User: What surface does this minibinder cover on its target, a putative NrdI protein from Bacilli?

Target: MAKIVYYSQTGQTRKYVHKVKQYQAIEITPSNFEIEMNEPFILVMPSYEPNIHPIVTDTAAEFLETKCNLTLCKGLFGVGNRNFANLFCITAKVLAKEYNLPLLHQLEFQGTASDVTKLEEELKLIEQI

Starting binder: GPTPEEKAIVEETLGILQRVLPKLKTKLSKLLVQVIIEILKANADNLDALIRLKVVAELIEAQ

This is the structural model for those sequences.
Amino acid sequence: MAKIVYYSQTGQTRKYVHKVKQYQAIEITPSNFEIEMNEPFILVMPSYEPNIHPIVTDTAAEFLETKCNLTLCKGLFGVGNRNFANLFCITAKVLAKEYNLPLLHQLEFQGTASDVTKLEEELKLIEQI
Amino acid sequence: GPTPEEKAIVEETLGILQRVLPKLKTKLSKLLVQVIIEILKANADNLDALIRLKVVAELIEAQ
């Protein structure tokens, strides 16, 4: 069964991913990132001002480089604030570029109903692969 | 062109990011800061963007 992996400092991303009730969500932190994945997953990353920071991108990078996690990561969702202009979802964009992963979706804050549906749809698709 | 206030924010913010850049240990963190520098230069006449970029730079330097 596909999984959600996410980083959340301020709680906005945590609230968003937990709206997807059918799928388990696993949090990574700077102190807890060596989690071995055994199933396909989507990585959900925030880009609020305190999350536009090397410790956040490095935490995700170290997680992706653990065991076979990169091969199981099927893409990224970016969470941010469109008031950040060119910084919108920049942590997800930088990770997607560095690891050659698709940026599947971009959303604001805790997301709309359509943002929740999009995550559910993408999780269902990666299960069929 | 940029206003004097905008030029001051660009100079201050660029100074912060250039001080931080050699202290970063990974290729990914250097890439993040380099992209922020490019965005800063591209928004040199956009006061709202410059204010937010300065906050980002200050938060990166503080930690």

Advisor: It covers a hydrophobic patch that includes target Ile52, Pro54, Leu87, Ile90 and Val94, bordered by acidic Glu49, Asp58 and Glu98. The 63-residue binder meets it mainly with its second and third helices. All structures and outcomes here are computed rather than measured, so real binding may differ.

User: Is L28A an upgrade over the starting design?

Advisor: Yes, a large predicted upgrade, and it is carried forward. In binder helix 2, Leu28 lies against target Thr57, Val94 and Glu98, while alanine keeps only Glu98. A little packing is lost elsewhere, but binder Lys25 gains a salt bridge to target Glu62, and binder Thr26 meets target Ala61. The smaller side chain probably lets that loop settle closer.

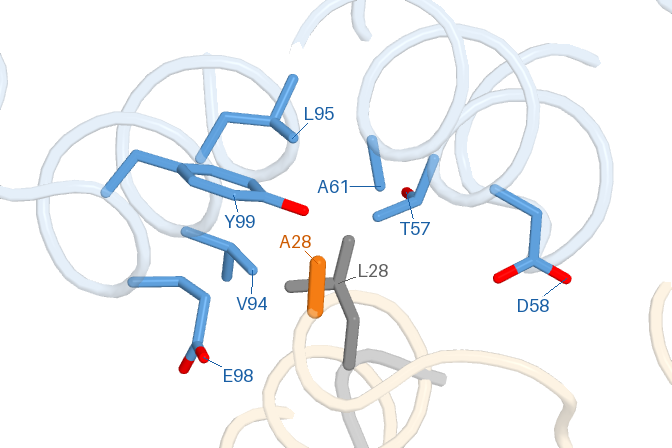
L28A, with the old side chain gray, the new one orange and target residues blue, including Thr57, Val94 and Glu98. Each close-up shows one of several predicted models, with close polar atoms joined by dashes; some don't hold up in repeat predictions, and the text doesn't count them.

User: Does L31F make the binder bind better?

Advisor: No, it is predicted to bind worse. Both side chains touch target Val94 and Lys97 from helix 2, but with phenylalanine, other binder residues lose contact with target His53 and Glu49. The ring may nudge the binder out of position.

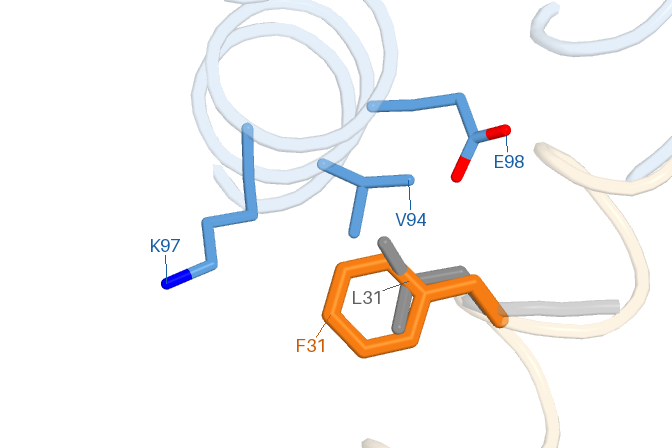
L31F beside target Val94, Lys97 and Glu98.

User: Following R52K, how does the binder compare with the best design so far?

Advisor: It is expected to bind comparably, so arginine stays. In helix 3, lysine keeps the hydrogen bond to the backbone of target Asn83 and gives up packing against Phe84, apparently at little cost.

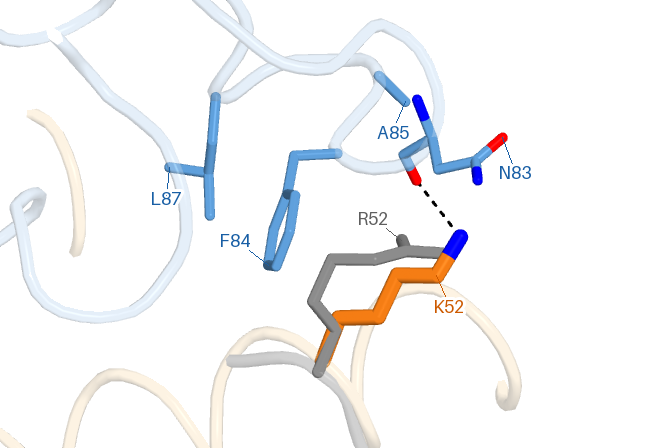
R52K near target Asn83 and Phe84.

User: Does Q63N hurt or help?

Advisor: Neither, by the prediction, and it is not kept. The binder's terminal residue rests against target His53 with either amide, so the shorter reach seems unimportant.

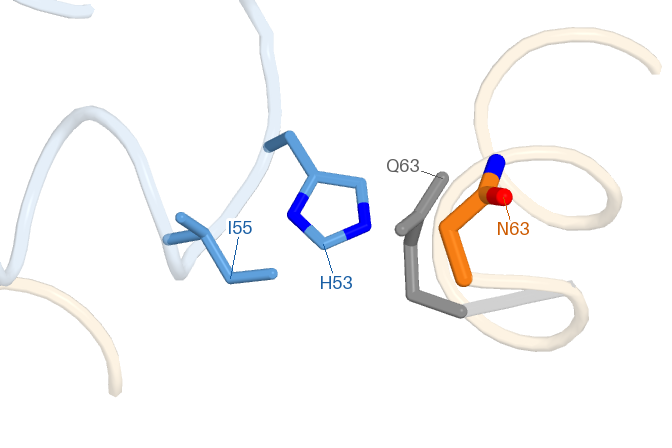
Q63N with target His53 and Ile55.

User: Might R52Y bind more poorly?

Advisor: Yes, poorer binding is expected. Tyrosine lies against target Glu49, Phe84 and Leu87 but loses the hydrogen bond to Asn83's backbone, and binder Leu32 parts from target His53. Since lysine is tolerated, a flexible, positive hydrogen-bond donor probably suits this site better than a ring.

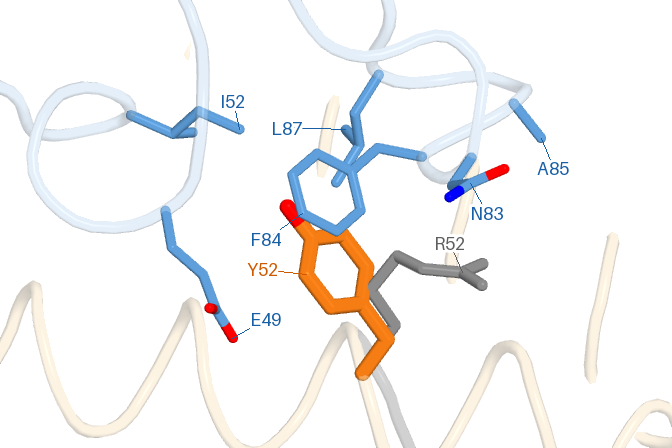
R52Y among target Glu49, Asn83, Phe84 and Leu87.

User: Which binds more tightly, K27H or the best design so far?

Advisor: Neither; their predicted binding looks equivalent, and lysine stays. Lys27 in binder helix 2 only grazes target Glu98. Histidine adds packing and a hydrogen bond there, perhaps merely offsetting the loss of lysine's positive charge.

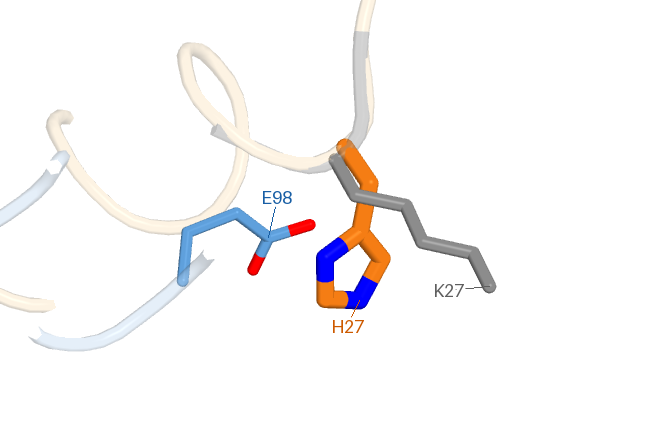
K27H next to target Glu98.

User: Is S29G an upgrade?

Advisor: No, it is a large predicted downgrade. Ser29 in binder helix 2 nestles against target Pro54 and Thr57 and hydrogen-bonds to Asp58. Glycine loses that bond and only brushes Thr57 and Asp58. Its flexibility may also weaken the helix.

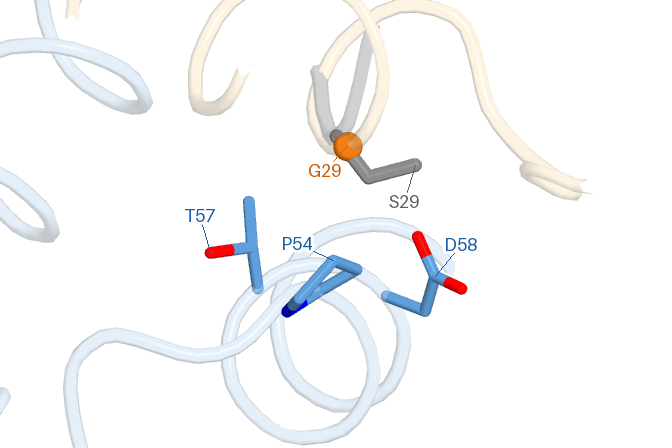
S29G facing target Pro54, Thr57 and Asp58.

User: Does L32Q improve binding?

Advisor: No, modelled binding is worse. From helix 2, Leu32 contacts target His53, Pro54, Ile90 and Val94. Glutamine keeps the latter pair and hydrogen-bonds to target Thr57 and the backbone of Ile52. Those bonds probably cannot repay the cost of pulling an amide out of water into hydrophobic surroundings.

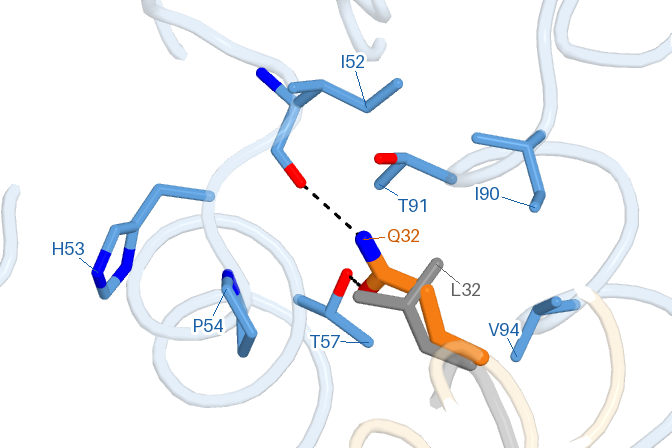
L32Q amid target Ile52, Thr57, Ile90 and Val94.

User: How does the binder compare after K27V?

Advisor: It is predicted to bind far worse than the best design so far. Valine makes fuller contact with target Glu98 than lysine does, while binder Leu32 loses target His53. That hardly explains so large a drop. Valine's branching near the backbone, which helices tend to disfavor, may contribute.

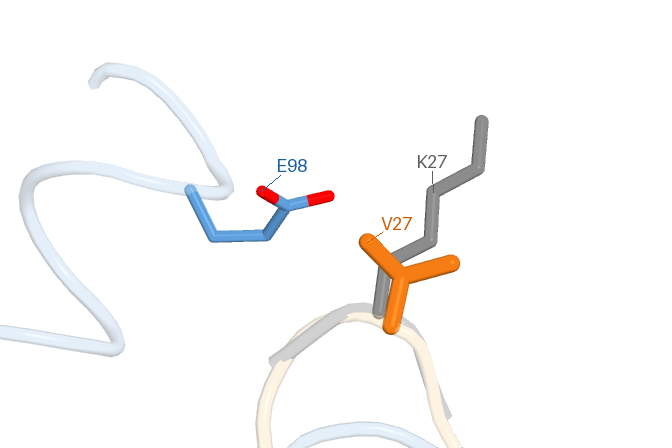
K27V alongside target Glu98.

User: Does I51K hurt or help?

Advisor: It helps in the prediction, and joins L28A in the best design so far. Neither side chain at this helix 3 position touches the target steadily, so contacts do not explain the gain. Extra positive charge may complement the acidic target surface.

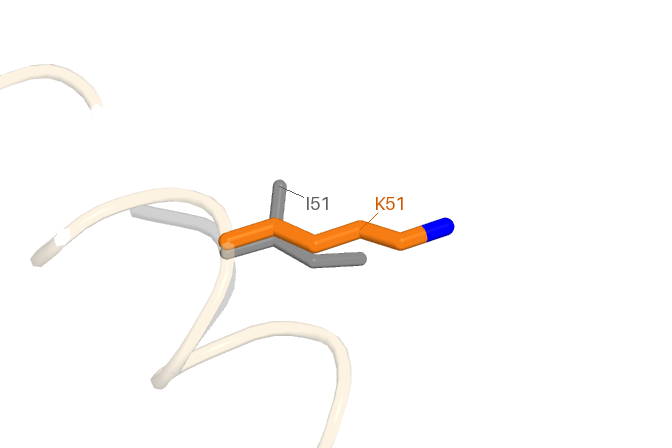
I51K, with no target residue close enough to be drawn.

User: Might S29I be expected to bind more poorly?

Advisor: Yes, far poorer binding is expected. The variant cannot be placed reliably on the target, so its contacts are unknown. Like glycine, isoleucine lacks serine's hydroxyl, which suggests that the hydrogen bond to target Asp58 matters. Its bulk may also crowd the site.

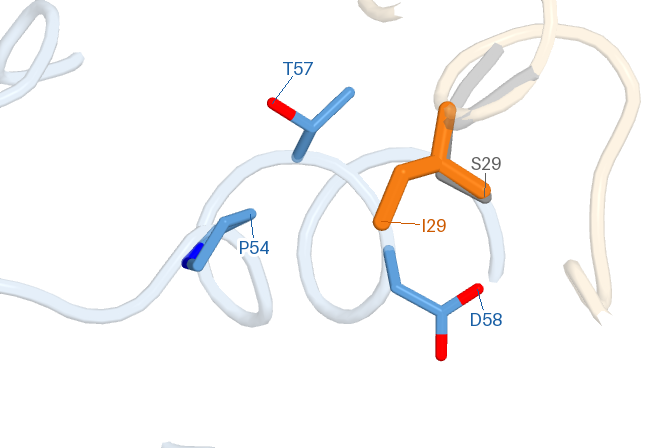
S29I with target Pro54, Thr57 and Asp58.

User: Which binds more tightly, A28H or the best design so far?

Advisor: The best design so far, by a wide predicted margin. Beyond alanine's contact with target Glu98, histidine reaches Thr57 and Ala61 and hydrogen-bonds to Asp58. However, binder Lys25 loses its salt bridge to target Glu62, and binder Thr26 loses its backbone bond to Asp58. Bulk here seems to displace the loop.

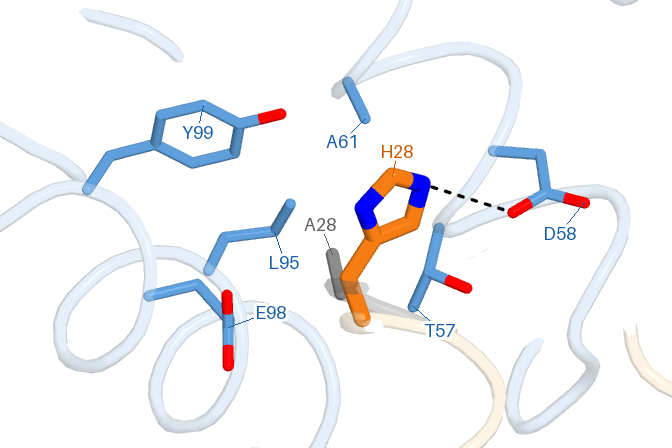
A28H near target Thr57, Asp58, Ala61 and Glu98.

User: Is V55A an upgrade in this round?

Advisor: No, it is a predicted sideways move, so valine stays. Val55 in binder helix 3 only skims target Glu49, and alanine makes no lasting contact, so there appears to be little to lose.

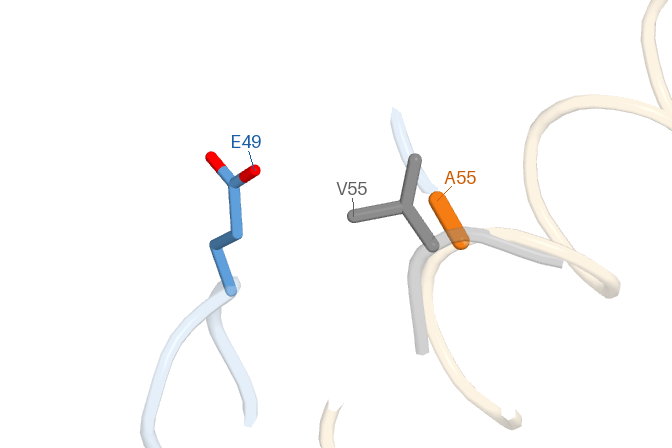
V55A beside target Glu49.

User: Does L59N make it bind better?

Advisor: Yes, predicted binding rises greatly, and the mutation is kept. Leu59 in helix 3 hydrogen-bonds to target His53 through its backbone, whereas asparagine bonds to target Asn51 and the backbone of Pro50. Binder Arg52 gains a salt bridge to target Glu49, and binder Ala49 and Leu53 meet target Phe84, though some packing against target His53 and Ile90 goes. The amide plausibly anchors this target loop and reseats the helix.

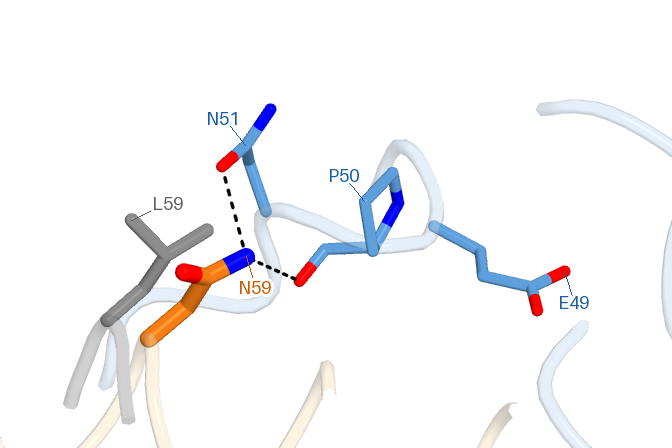
L59N facing target Glu49, Pro50 and Asn51.

User: Following I36V, how does binding compare?

Advisor: It is computed to be comparable, and isoleucine stays. Ile36 in binder helix 2 lightly touches target Leu87 and Ile90, and valine brushes only Ile90. New packing elsewhere, including binder Val35 against target Ile90, brings no clear benefit.

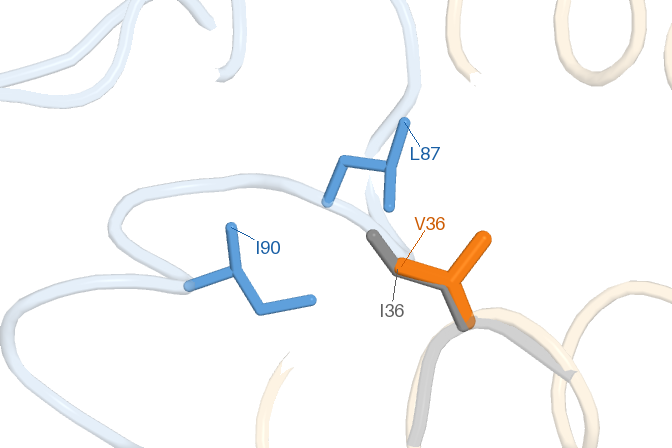
I36V near target Leu87 and Ile90.

User: Does A28T hurt or help?

Advisor: It hurts predicted binding, so alanine stays. Threonine touches target Thr57, Val94 and Leu95 as well as alanine's partner, Glu98. As with leucine and histidine, added contact accompanies a poorer result, suggesting that this spot best fits a very small side chain.

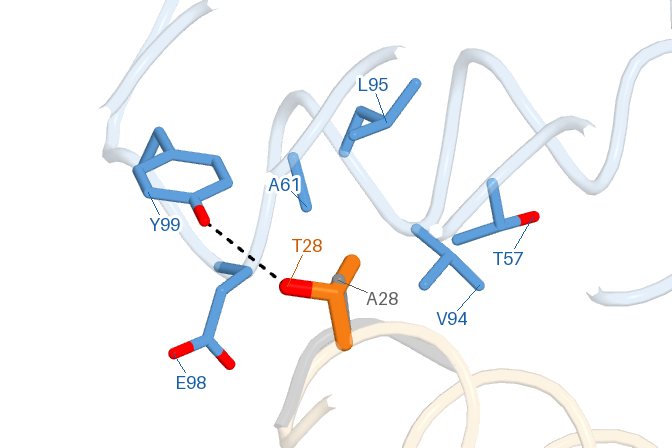
A28T among target Thr57, Val94, Leu95 and Glu98.

User: Which design comes out best overall?

Advisor: L28A/I51K/L59N, which is predicted to bind far better than the start.

Its sequence: GPTPEEKAIVEETLGILQRVLPKLKTKASKLLVQVIIEILKANADNLDALKRLKVVAENIEAQ

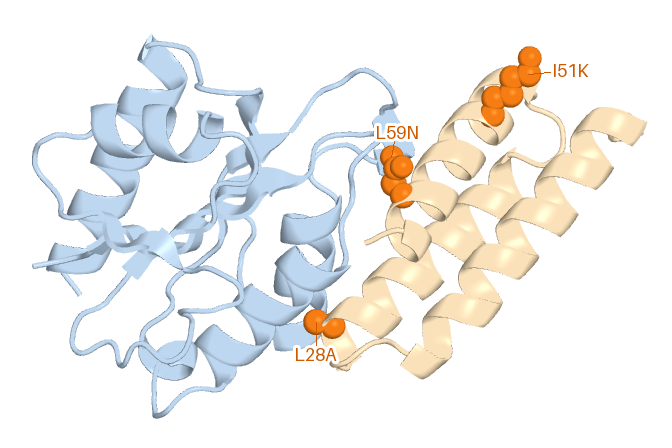
The whole final complex, with the target pale blue, the binder pale orange and the side chains of L28A/I51K/L59N as orange spheres.

User: What does this target want from a binder?

Advisor: The predictions favor a hydrophobic center with polar anchors on either side. Binder Leu31 and Leu32 cover the area around target Val94, while binder Leu53, Val56 and Ile60 cover target Leu87, Ile52 and Pro54.

On one side, they favor a small alanine at binder position 28 and serine at 29, with binder Thr26 and Ser29 bonding to target Asp58 and binder Lys25 pairing with target Glu62. On the other, they favor asparagine at 59 for target Pro50 and Asn51, a flexible positive residue at 52, and lysine at 51 despite its lack of steady contact. Binder positions 36, 55 and 63 tolerate the modest trimming tried.

In the binder, the predictions argue against larger residues at 28, glycine or isoleucine at 29, valine at 27, the aromatic rings tried at 31 and 52, and a polar amide at 32.